# Substitution trials on a minibinder for a DUF3168 domain-containing protein

The target is a DUF3168 domain-containing protein from Streptosporangiales.

Target sequence: MGSAAAPWPDIEELLLHVLADLTTGTVVTVTPPDLQQHLPVIRVRRLGGSDNRVSDTARVDVDVYAATRAEAHALGEAVRQRLLVAPHVVAGPSGGVIDRVVTEVAPHSVTHPDPGTRRVTATYRTTARRSTSR

Starting binder sequence: MEKSEEELKREIKETIRKIKEKNEKLKSRKDYEIREEIRKDVRELRRLIRELFEKKGKSEDELEEAYALLAGSFASLGKQLSIVEKMVEQ

Here is the predicted structure of the unmutated complex.
């Protein structure tokens, strides 16, 4: 009788931990309804991906929402610089390892409906391992 | 009642002091609750700075600079707060 394989780590959860100290703003997976009151905000959202027997490969959007263009651009670049220095190790029971991050779409401005909010978005491809039980 | 320029400066300095104290604690250990307290204090600081800069007639560029300094990492926050404090005094 074999044990069930451990689930792949939640890449959004891992990235919340990896990015948590990058900014005094908030890092979330879902933007709050009163977004403008929480600026700046970094949002991590998995778009999809694939796996092999060892690794999970995900496409992840990282959006930055800020009150000013300079703030949004600076945070967007800071996210890219942080993520490209792999591996990222997240401790704890919900933890895991992100072995590799590649930029698919570099940080760039996009229009946001609220004129008081500036938005910068980027897309990354991440590769993460399952935690081994032992 | 509307706060005076001097009251706003006093509140800003006190908020900066509180953030610096909490941020020093983060250097010895990672602590989610302390980080969240700092995030709250920084949001209050942004509000106070906006109010002060509007009262003093400072440019939007100066406000943008202050906000960019406050948005950085916790590691750089102490230095950035010192710069913001100088901007507030001018």
């Amino acid at each position: 009788m074999g044990s069930a394989a451990a689930p792949w780590p939640d890449i959004e959860e891992l990235l919340l931990h990896v990015l948590a100290d990058l900014t005094t703003g908030t890092v979330v997976t879902v933007t709050p309804p009163d977004l403008q009151q929480h600026l700046p905000v970094i949002r991590v959202r998995r778009l999809g991906g694939s796996d092999n027997r060892v690794s999970d490969t995900a496409r992840v959007d990282v959006d930055v929402y800020a009150a000013t263009r300079a703030e949004a651009h600076a945070l967007g670049e800071a996210v890219r610089q942080r993520l490209l220095v792999a591996p990222h190790v997240v401790a704890g029971p919900s933890g895991g390892v992100i072995d590799r991050v590649v930029t698919e779409v570099a940080p760039h401005s996009v229009t946001h409906p609220d004129p008081g909010t500036r938005r910068v978005t980027a897309t990354y491809r991440t590769t993460a391992r399952r935690s081994t039980s032992r | 009642m509307e706060k005076s320029e001097e009251e706003l400066k006093r509140e800003i300095k006190e908020t900066i002091r509180k953030i610096k104290e909490k941020n020093e604690k983060l250097k010895s250990r990672k602590d989610y609750e302390i980080r969240e307290e700092i995030r709250k204090d920084v949001r209050e600081l942004r509000r106070l700075i906006r109010e002060l800069f509007e009262k003093k007639g400072k440019s939007e560029d100066e406000l943008e600079e202050a906000y960019a300094l406050l948005a950085g990492s916790f590691a750089s926050l102490g230095k950035q707060l010192s710069i913001v404090e100088k901007m507030v005094e001018q």

Every structure and binding outcome below comes from prediction, and none has been measured.

## Trial 1: R35M and E64S

Binder Arg35 grazes target Ala20 and Asp21, while binder Glu64 rests against target Thr68. With R35M and E64S, the binder ends up with better predicted binding, and the variant becomes the incumbent. Met35 settles against Asp21, and Ser64 adds a hydrogen bond to its contact with Thr68. Either closer fit could account for the gain.

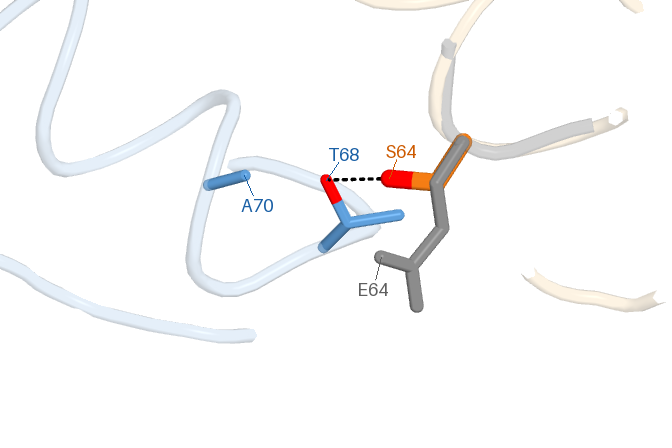
E64S is shown near target Thr68 and Ala70, with the old side chain in gray, the new one in orange and target residues in blue. The close-ups each come from a single predicted structure, whose polar contacts are dashed; the description keeps to bonds found in a majority of the models.

## Trial 2: R39Y and G72N

Binder Arg39 hydrogen-bonds to the backbone of target Ala20, Thr23 and Gly25, and binder Gly72 makes a backbone-to-backbone hydrogen bond with target Thr24. In short, R39Y with G72N likely binds far worse. The variant cannot be placed reliably on the target. Tyrosine lacks arginine's array of hydrogen-bond donors, and asparagine may strain the binder loop, but their effects cannot be separated.

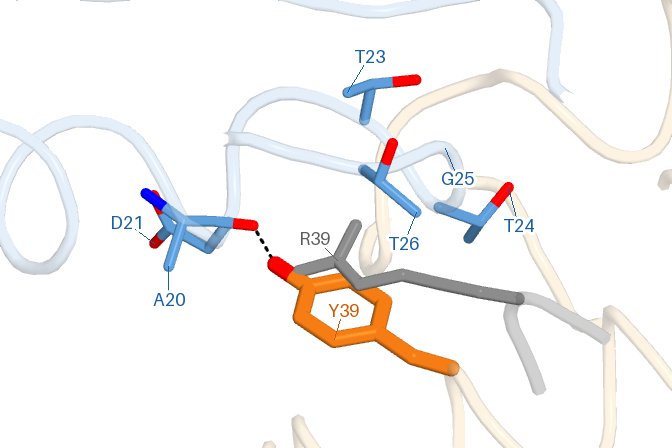
R39Y is shown with target Ala20, Asp21 and Thr23 through Thr26.

## Trial 3: Y32L and A71L

Binder Tyr32 brushes target His17 and Ala20. Binder Ala71 hydrogen-bonds through its backbone to target Thr23 and touches target Glu71 and Leu75. Under Y32L and A71L, predicted affinity drops sharply. No dependable binding arrangement emerges, leaving it unclear which leucine is responsible.

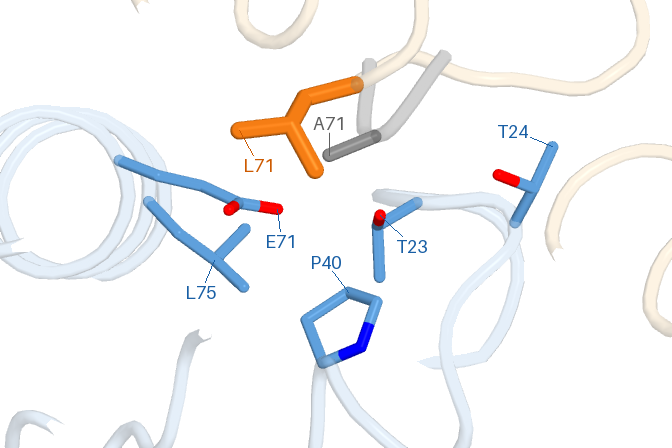
A71L is shown with target Thr23, Thr24, Pro40, Glu71 and Leu75.

## Trial 4: S64V

Binder Ser64 touches and hydrogen-bonds to target Thr68. The S64V variant, modelled with the target, appears to be a stronger binder and becomes the incumbent.

Val64 only skims Thr68, so the serine's hydrogen bond seems dispensable. Elsewhere, binder Lys30 gains a salt bridge to target Asp21, though it also nears the like-charged target Arg82, and binder Tyr32 gains a hydrogen bond to the target His17 backbone. Binder Arg46 loses its salt bridge to target Glu71, and binder Arg39 and Arg43 lose some packing. The benefit may come from this overall resettling.

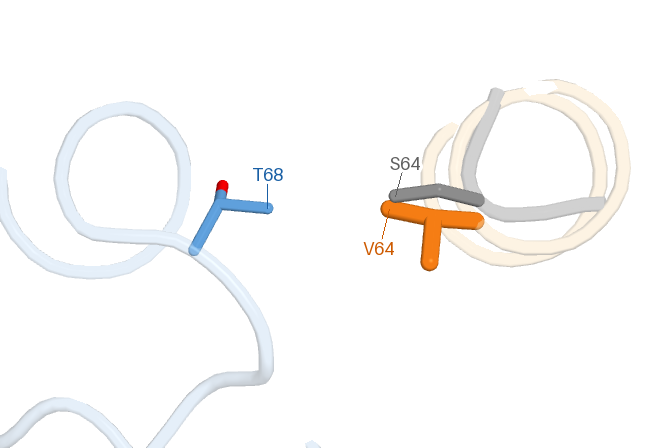
S64V is shown beside target Thr68, with the old binder laid onto the new pose.

## Trial 5: R46L

Binder Arg46 hydrogen-bonds to the backbone of target Leu39. R46L is expected to weaken the complex greatly. Leu46 makes no lasting contact with the target, which suggests that this position needs a long side chain with a polar tip.

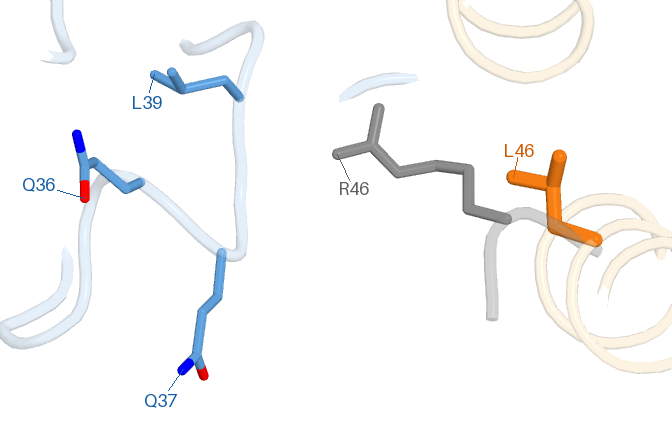
R46L is shown with target Gln36, Gln37 and Leu39.

## Trial 6: K9I and Y32K

Binder Lys9 has no persistent target contact, whereas binder Tyr32 lies against target His17 and Ala20 and hydrogen-bonds to the His17 backbone. Relative to the incumbent, K9I and Y32K make the predicted interaction much weaker. Neither new residue engages the target. Loss of the tyrosine's ring and hydroxyl is the likelier cause, although Ile9 could affect the binder's fold.

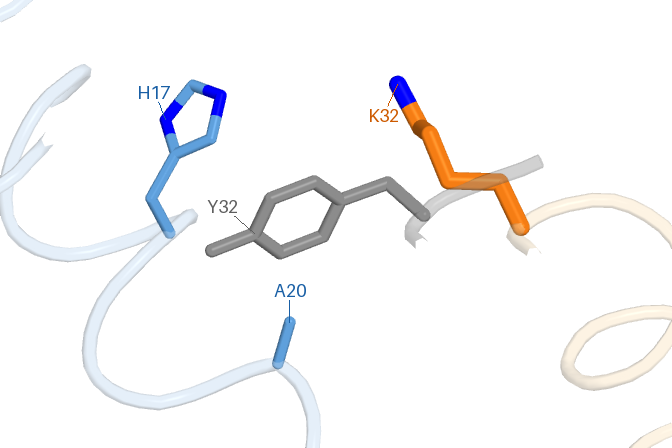
Y32K is shown with target His17 and Ala20.

## Trial 7: K30Y and R39T

Binder Lys30 forms a salt bridge with target Asp21 and a hydrogen bond to the target His17 backbone. Binder Arg39 bonds to the backbone around the target's Thr23 loop. With K30Y and R39T, the binder ends up binding far worse in the prediction, and its position becomes uncertain. Threonine is probably too short to replace arginine, and the loss of the lysine's charge may contribute.

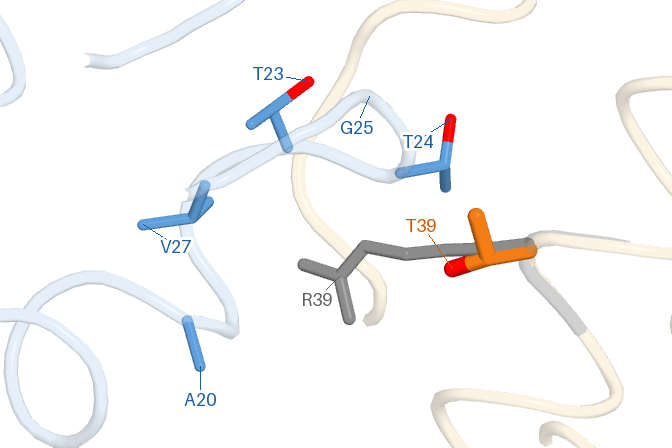
R39T is shown with target Ala20, Thr23, Thr24, Gly25 and Val27, with the variant laid onto the earlier design's pose.

## Trial 8: A71H and S73M

Binder Ala71 hydrogen-bonds through its backbone to target Thr23 and touches target Pro40. Binder Ser73 contacts target Leu22 and shares a backbone hydrogen bond with it. The likely result of A71H and S73M is little change in binding, so the incumbent stays.

His71 preserves the alanine's contacts. Met73 still touches Leu22 but loses the hydrogen bond, and the salt bridge from binder Lys30 disappears. Both positions apparently have room for larger side chains, with no net benefit from this pair.

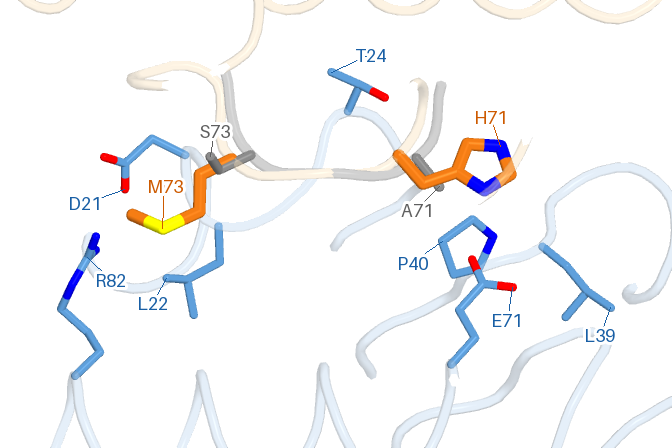
A71H and S73M are shown with nearby target residues, including Leu22, Thr24, Pro40 and Glu71.

## Trial 9: Y32K and Y67L

Binder Tyr32 engages target His17 and Ala20, while binder Tyr67 has no consistent target partner in the incumbent. Under Y32K and Y67L, computed affinity falls steeply. Neither replacement holds a contact with the target. Y32K has now fared badly with different partners, which strengthens the case for Tyr32 without isolating it.

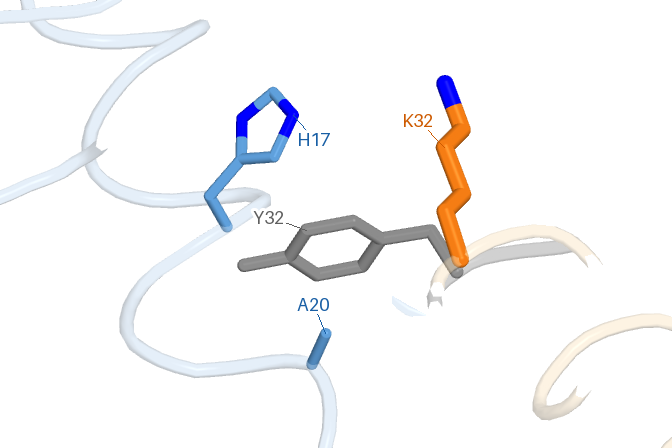
Y32K is shown beside target His17 and Ala20.

## Trial 10: L63Y and G72V

Binder Leu63 makes no regular target contact, and binder Gly72 pairs with the backbone of target Thr24. Modelled in complex, the variant with L63Y and G72V appears to be a far weaker binder.

Tyr63 finds no partner. Val72 still bonds to Thr24, and binder Tyr67 gains contact with target Leu39. However, binder Ala71 and Phe74 lose their hydrogen bonds to target Thr23 and Asp21, and binder Ser73 no longer nestles against target Leu22. The branched valine may distort the loop around it.

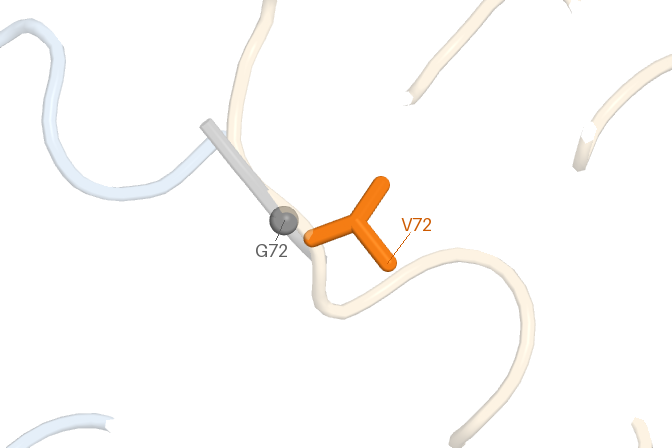
G72V is shown with no target residue close enough to be drawn.

## Trial 11: F74Y

Binder Phe74 lies against target Asp21, Thr23 and Thr24 and makes a backbone hydrogen bond with Asp21. F74Y is expected to weaken the complex severely. The variant has no well-defined placement on the target. Since only a hydroxyl is added, the site probably lacks either room or a hydrogen-bond partner for it.

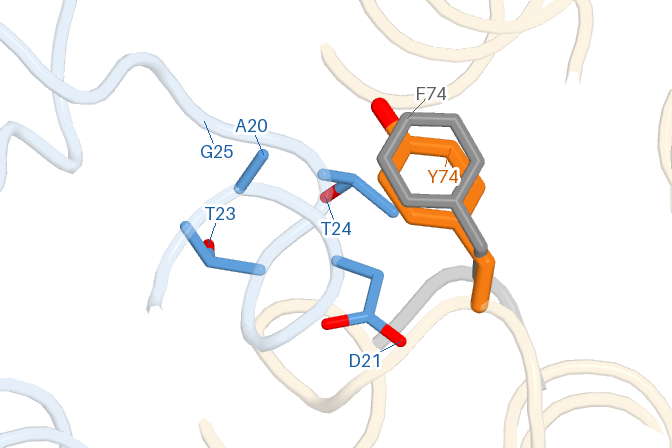
F74Y is shown with target Ala20, Asp21, Thr23, Thr24 and Gly25.

## Trial 12: S73T and F74L

Binder Ser73 and Phe74 pair with the backbone of target Leu22 and Asp21, respectively, and both also pack against that loop. Compared with the incumbent, S73T and F74L make the modelled interaction far weaker. The docking is too uncertain to assign contacts. Branching at position 73 could hinder the backbone pairing, or leucine could fit the phenylalanine's site poorly.

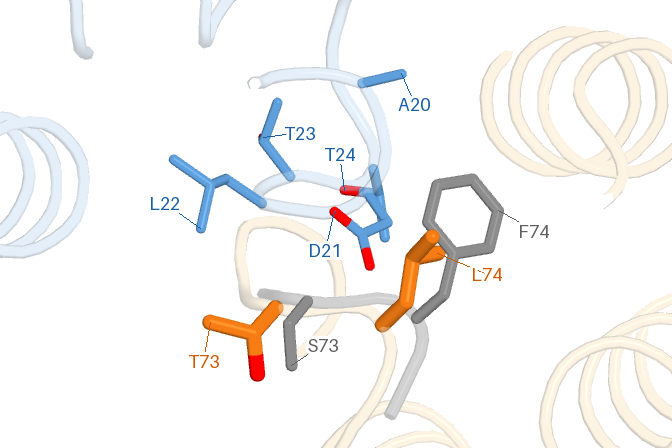
F74L and S73T are shown with target Ala20 through Thr24.

## Trial 13: R39K

Binder Arg39 hydrogen-bonds to the backbone of target Ala20, Thr23 and Gly25 and leans on target Thr24. With R39K, the binder ends up with far worse predicted binding. No reliable complex is obtained even though the positive charge remains. The site therefore seems to need arginine's flat guanidinium group, which can reach several backbone carbonyls at once.

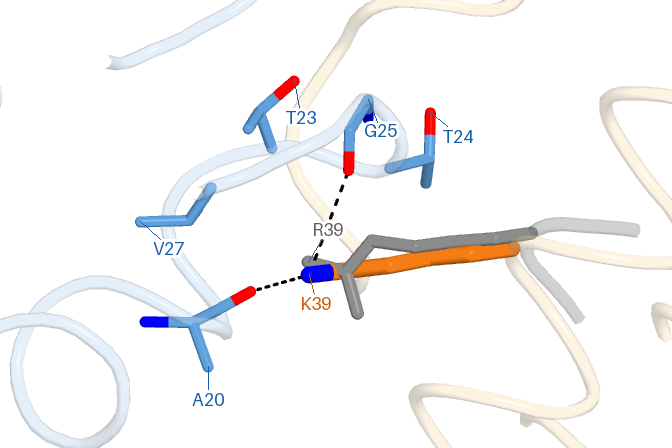
R39K is shown with target Ala20, Thr23, Thr24, Gly25 and Val27.

## Trial 14: L70V and F74M

Binder Leu70 hydrogen-bonds through its backbone to target Thr24, and binder Phe74 covers target Asp21, Thr23 and Thr24. In brief, L70V with F74M likely leaves binding about the same, and the incumbent is retained.

Both new residues keep their backbone hydrogen bonds, and Met74 still touches Asp21 and Thr24, though not Thr23. Binder Ala71 gains a backbone bond to Thr24, while binder Lys30 loses its salt bridge. Flexible, nonpolar methionine can apparently stand in for the ring, at least alongside Val70.

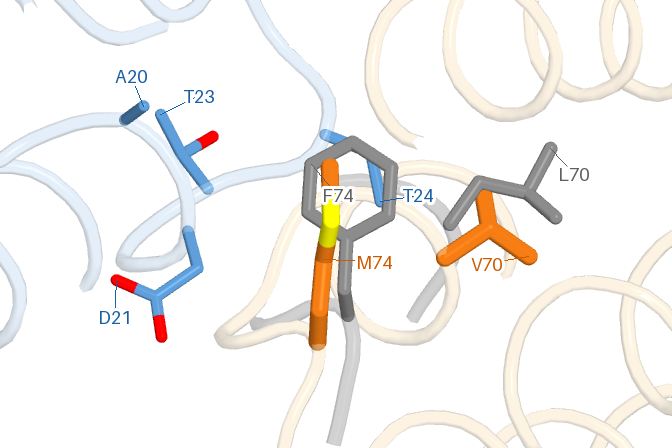
F74M and L70V are shown with target Ala20, Asp21, Thr23 and Thr24.

## Trial 15: G72Q and F74P

Binder Gly72 and Phe74 make backbone hydrogen bonds with target Thr24 and Asp21, respectively. Under G72Q and F74P, expected affinity goes down sharply. The variant finds no credible position on the target. Proline lacks a backbone NH and glutamine is less conformationally free than glycine, so either could disrupt the pairing.

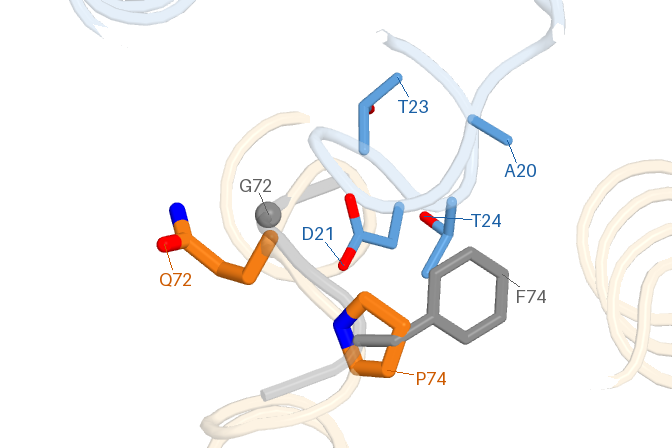
F74P and G72Q are shown with target Ala20, Asp21, Thr23 and Thr24.

## Trial 16: G72V

Binder Gly72, whose backbone bonds to target Thr24, is now substituted alone. The modelled G72V variant appears to bind far more weakly. Val72 keeps the Thr24 bond, but binder Ala71 again loses its bond to target Thr23. Valine is thus enough to cause a large predicted loss, plausibly because the loop needs a backbone shape that glycine adopts most easily.

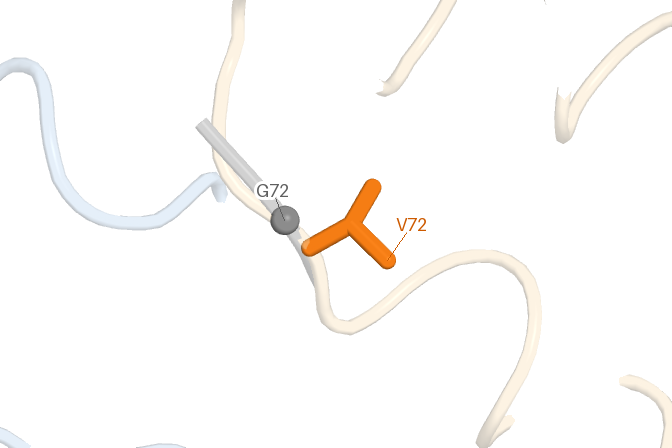
G72V is shown by itself, since no target residue is near enough to be drawn.

## Trial 17: R39E and L77N

Binder Arg39 bonds to the backbone of target Ala20, Thr23 and Gly25, and both it and binder Leu77 touch target Thr24. R39E with L77N is expected to weaken the complex greatly. The binding geometry is unresolved. Glutamate cannot donate hydrogen bonds to carbonyls and could explain the loss alone, so the effect of Asn77 remains unknown.

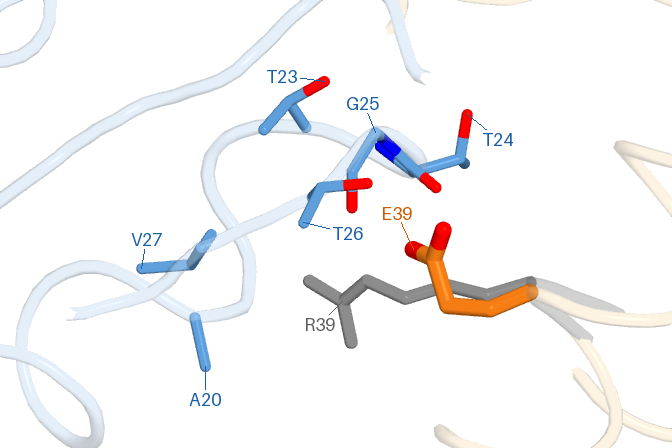
R39E is shown with target Ala20 and Thr23 through Val27, with the variant laid onto the earlier design's pose.

## Trial 18: Y32E and G72N

Binder Tyr32 contacts target His17 and Ala20, and binder Gly72 pairs with target Thr24. Relative to the incumbent, Y32E and G72N make the computed interaction much weaker. No trustworthy arrangement results. Earlier variants cast doubt on substitutions at both positions, and either could be the cause here.

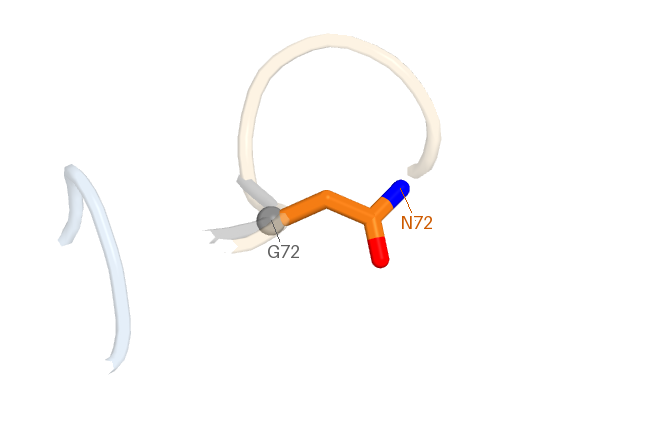
G72N is shown with the variant laid onto the earlier design's pose and no target residue close enough to be drawn.

## Trial 19: A68L and S73A

Binder Ala68 makes slight contact with target Glu71, while binder Ser73 touches target Leu22 and pairs with its backbone. With A68L and S73A, the binder ends up with better predicted binding, and this variant becomes the incumbent.

Leu68 reaches across target Ala70 and Glu71, and Ala73 keeps the serine's contacts. Binder Arg43 now hydrogen-bonds to target Thr26 and touches target His38, and binder Arg39 regains packing against target Gly25. Binder Lys30 loses its salt bridge and moves away from target Arg82, while binder Tyr32 loses its hydrogen bond. The leucine's added surface is a plausible source of the gain, but neither substitution is tested alone.

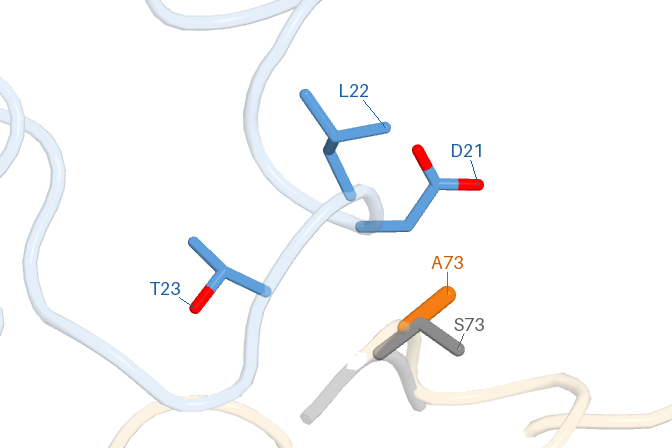
S73A is shown with target Asp21, Leu22 and Thr23.

## Final design

The best design is the trial 19 variant, which carries R35M, E64V, A68L and S73A relative to the start. Its interface is modelled with confidence, and it is predicted to bind far better than the starting binder.

Final binder sequence: MEKSEEELKREIKETIRKIKEKNEKLKSRKDYEIMEEIRKDVRELRRLIRELFEKKGKSEDELVEAYLLLAGAFASLGKQLSIVEKMVEQ

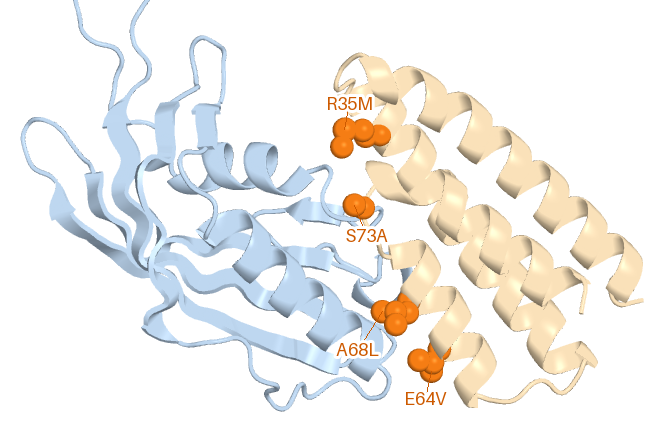
The whole final complex is shown with the target in pale blue, the binder in pale orange and side chains that differ from the start as orange spheres.

## What the target favors

The predictions favor a binder that grips the exposed backbone of the target from Ala20 to Gly25. Binder position 39 calls for arginine, since even lysine fares badly. Binder residues 70 to 74 supply backbone hydrogen bonds and appear to depend on glycine at 72. Position 74 suits phenylalanine, or methionine alongside Val70. Positions 71 and 73 are more permissive, and alanine serves at both.

Around this core, the predictions favor binder Arg46, which pairs with target Glu71 in the final design, and probably Tyr32 against target His17 and Ala20. The gains come with nonpolar residues at the binder's interface edges: Met35 by target Ala20 and Asp21, Val64 by target Thr68, and Leu68 over target Ala70 and Glu71. Of these, only Val64 is tested alone. The salt bridge from binder Lys30 appears optional.

The changes to avoid, according to the predictions, are replacing Arg39 or Gly72, putting leucine at 46, adding a hydroxyl to Phe74 and, less certainly, removing the ring of Tyr32.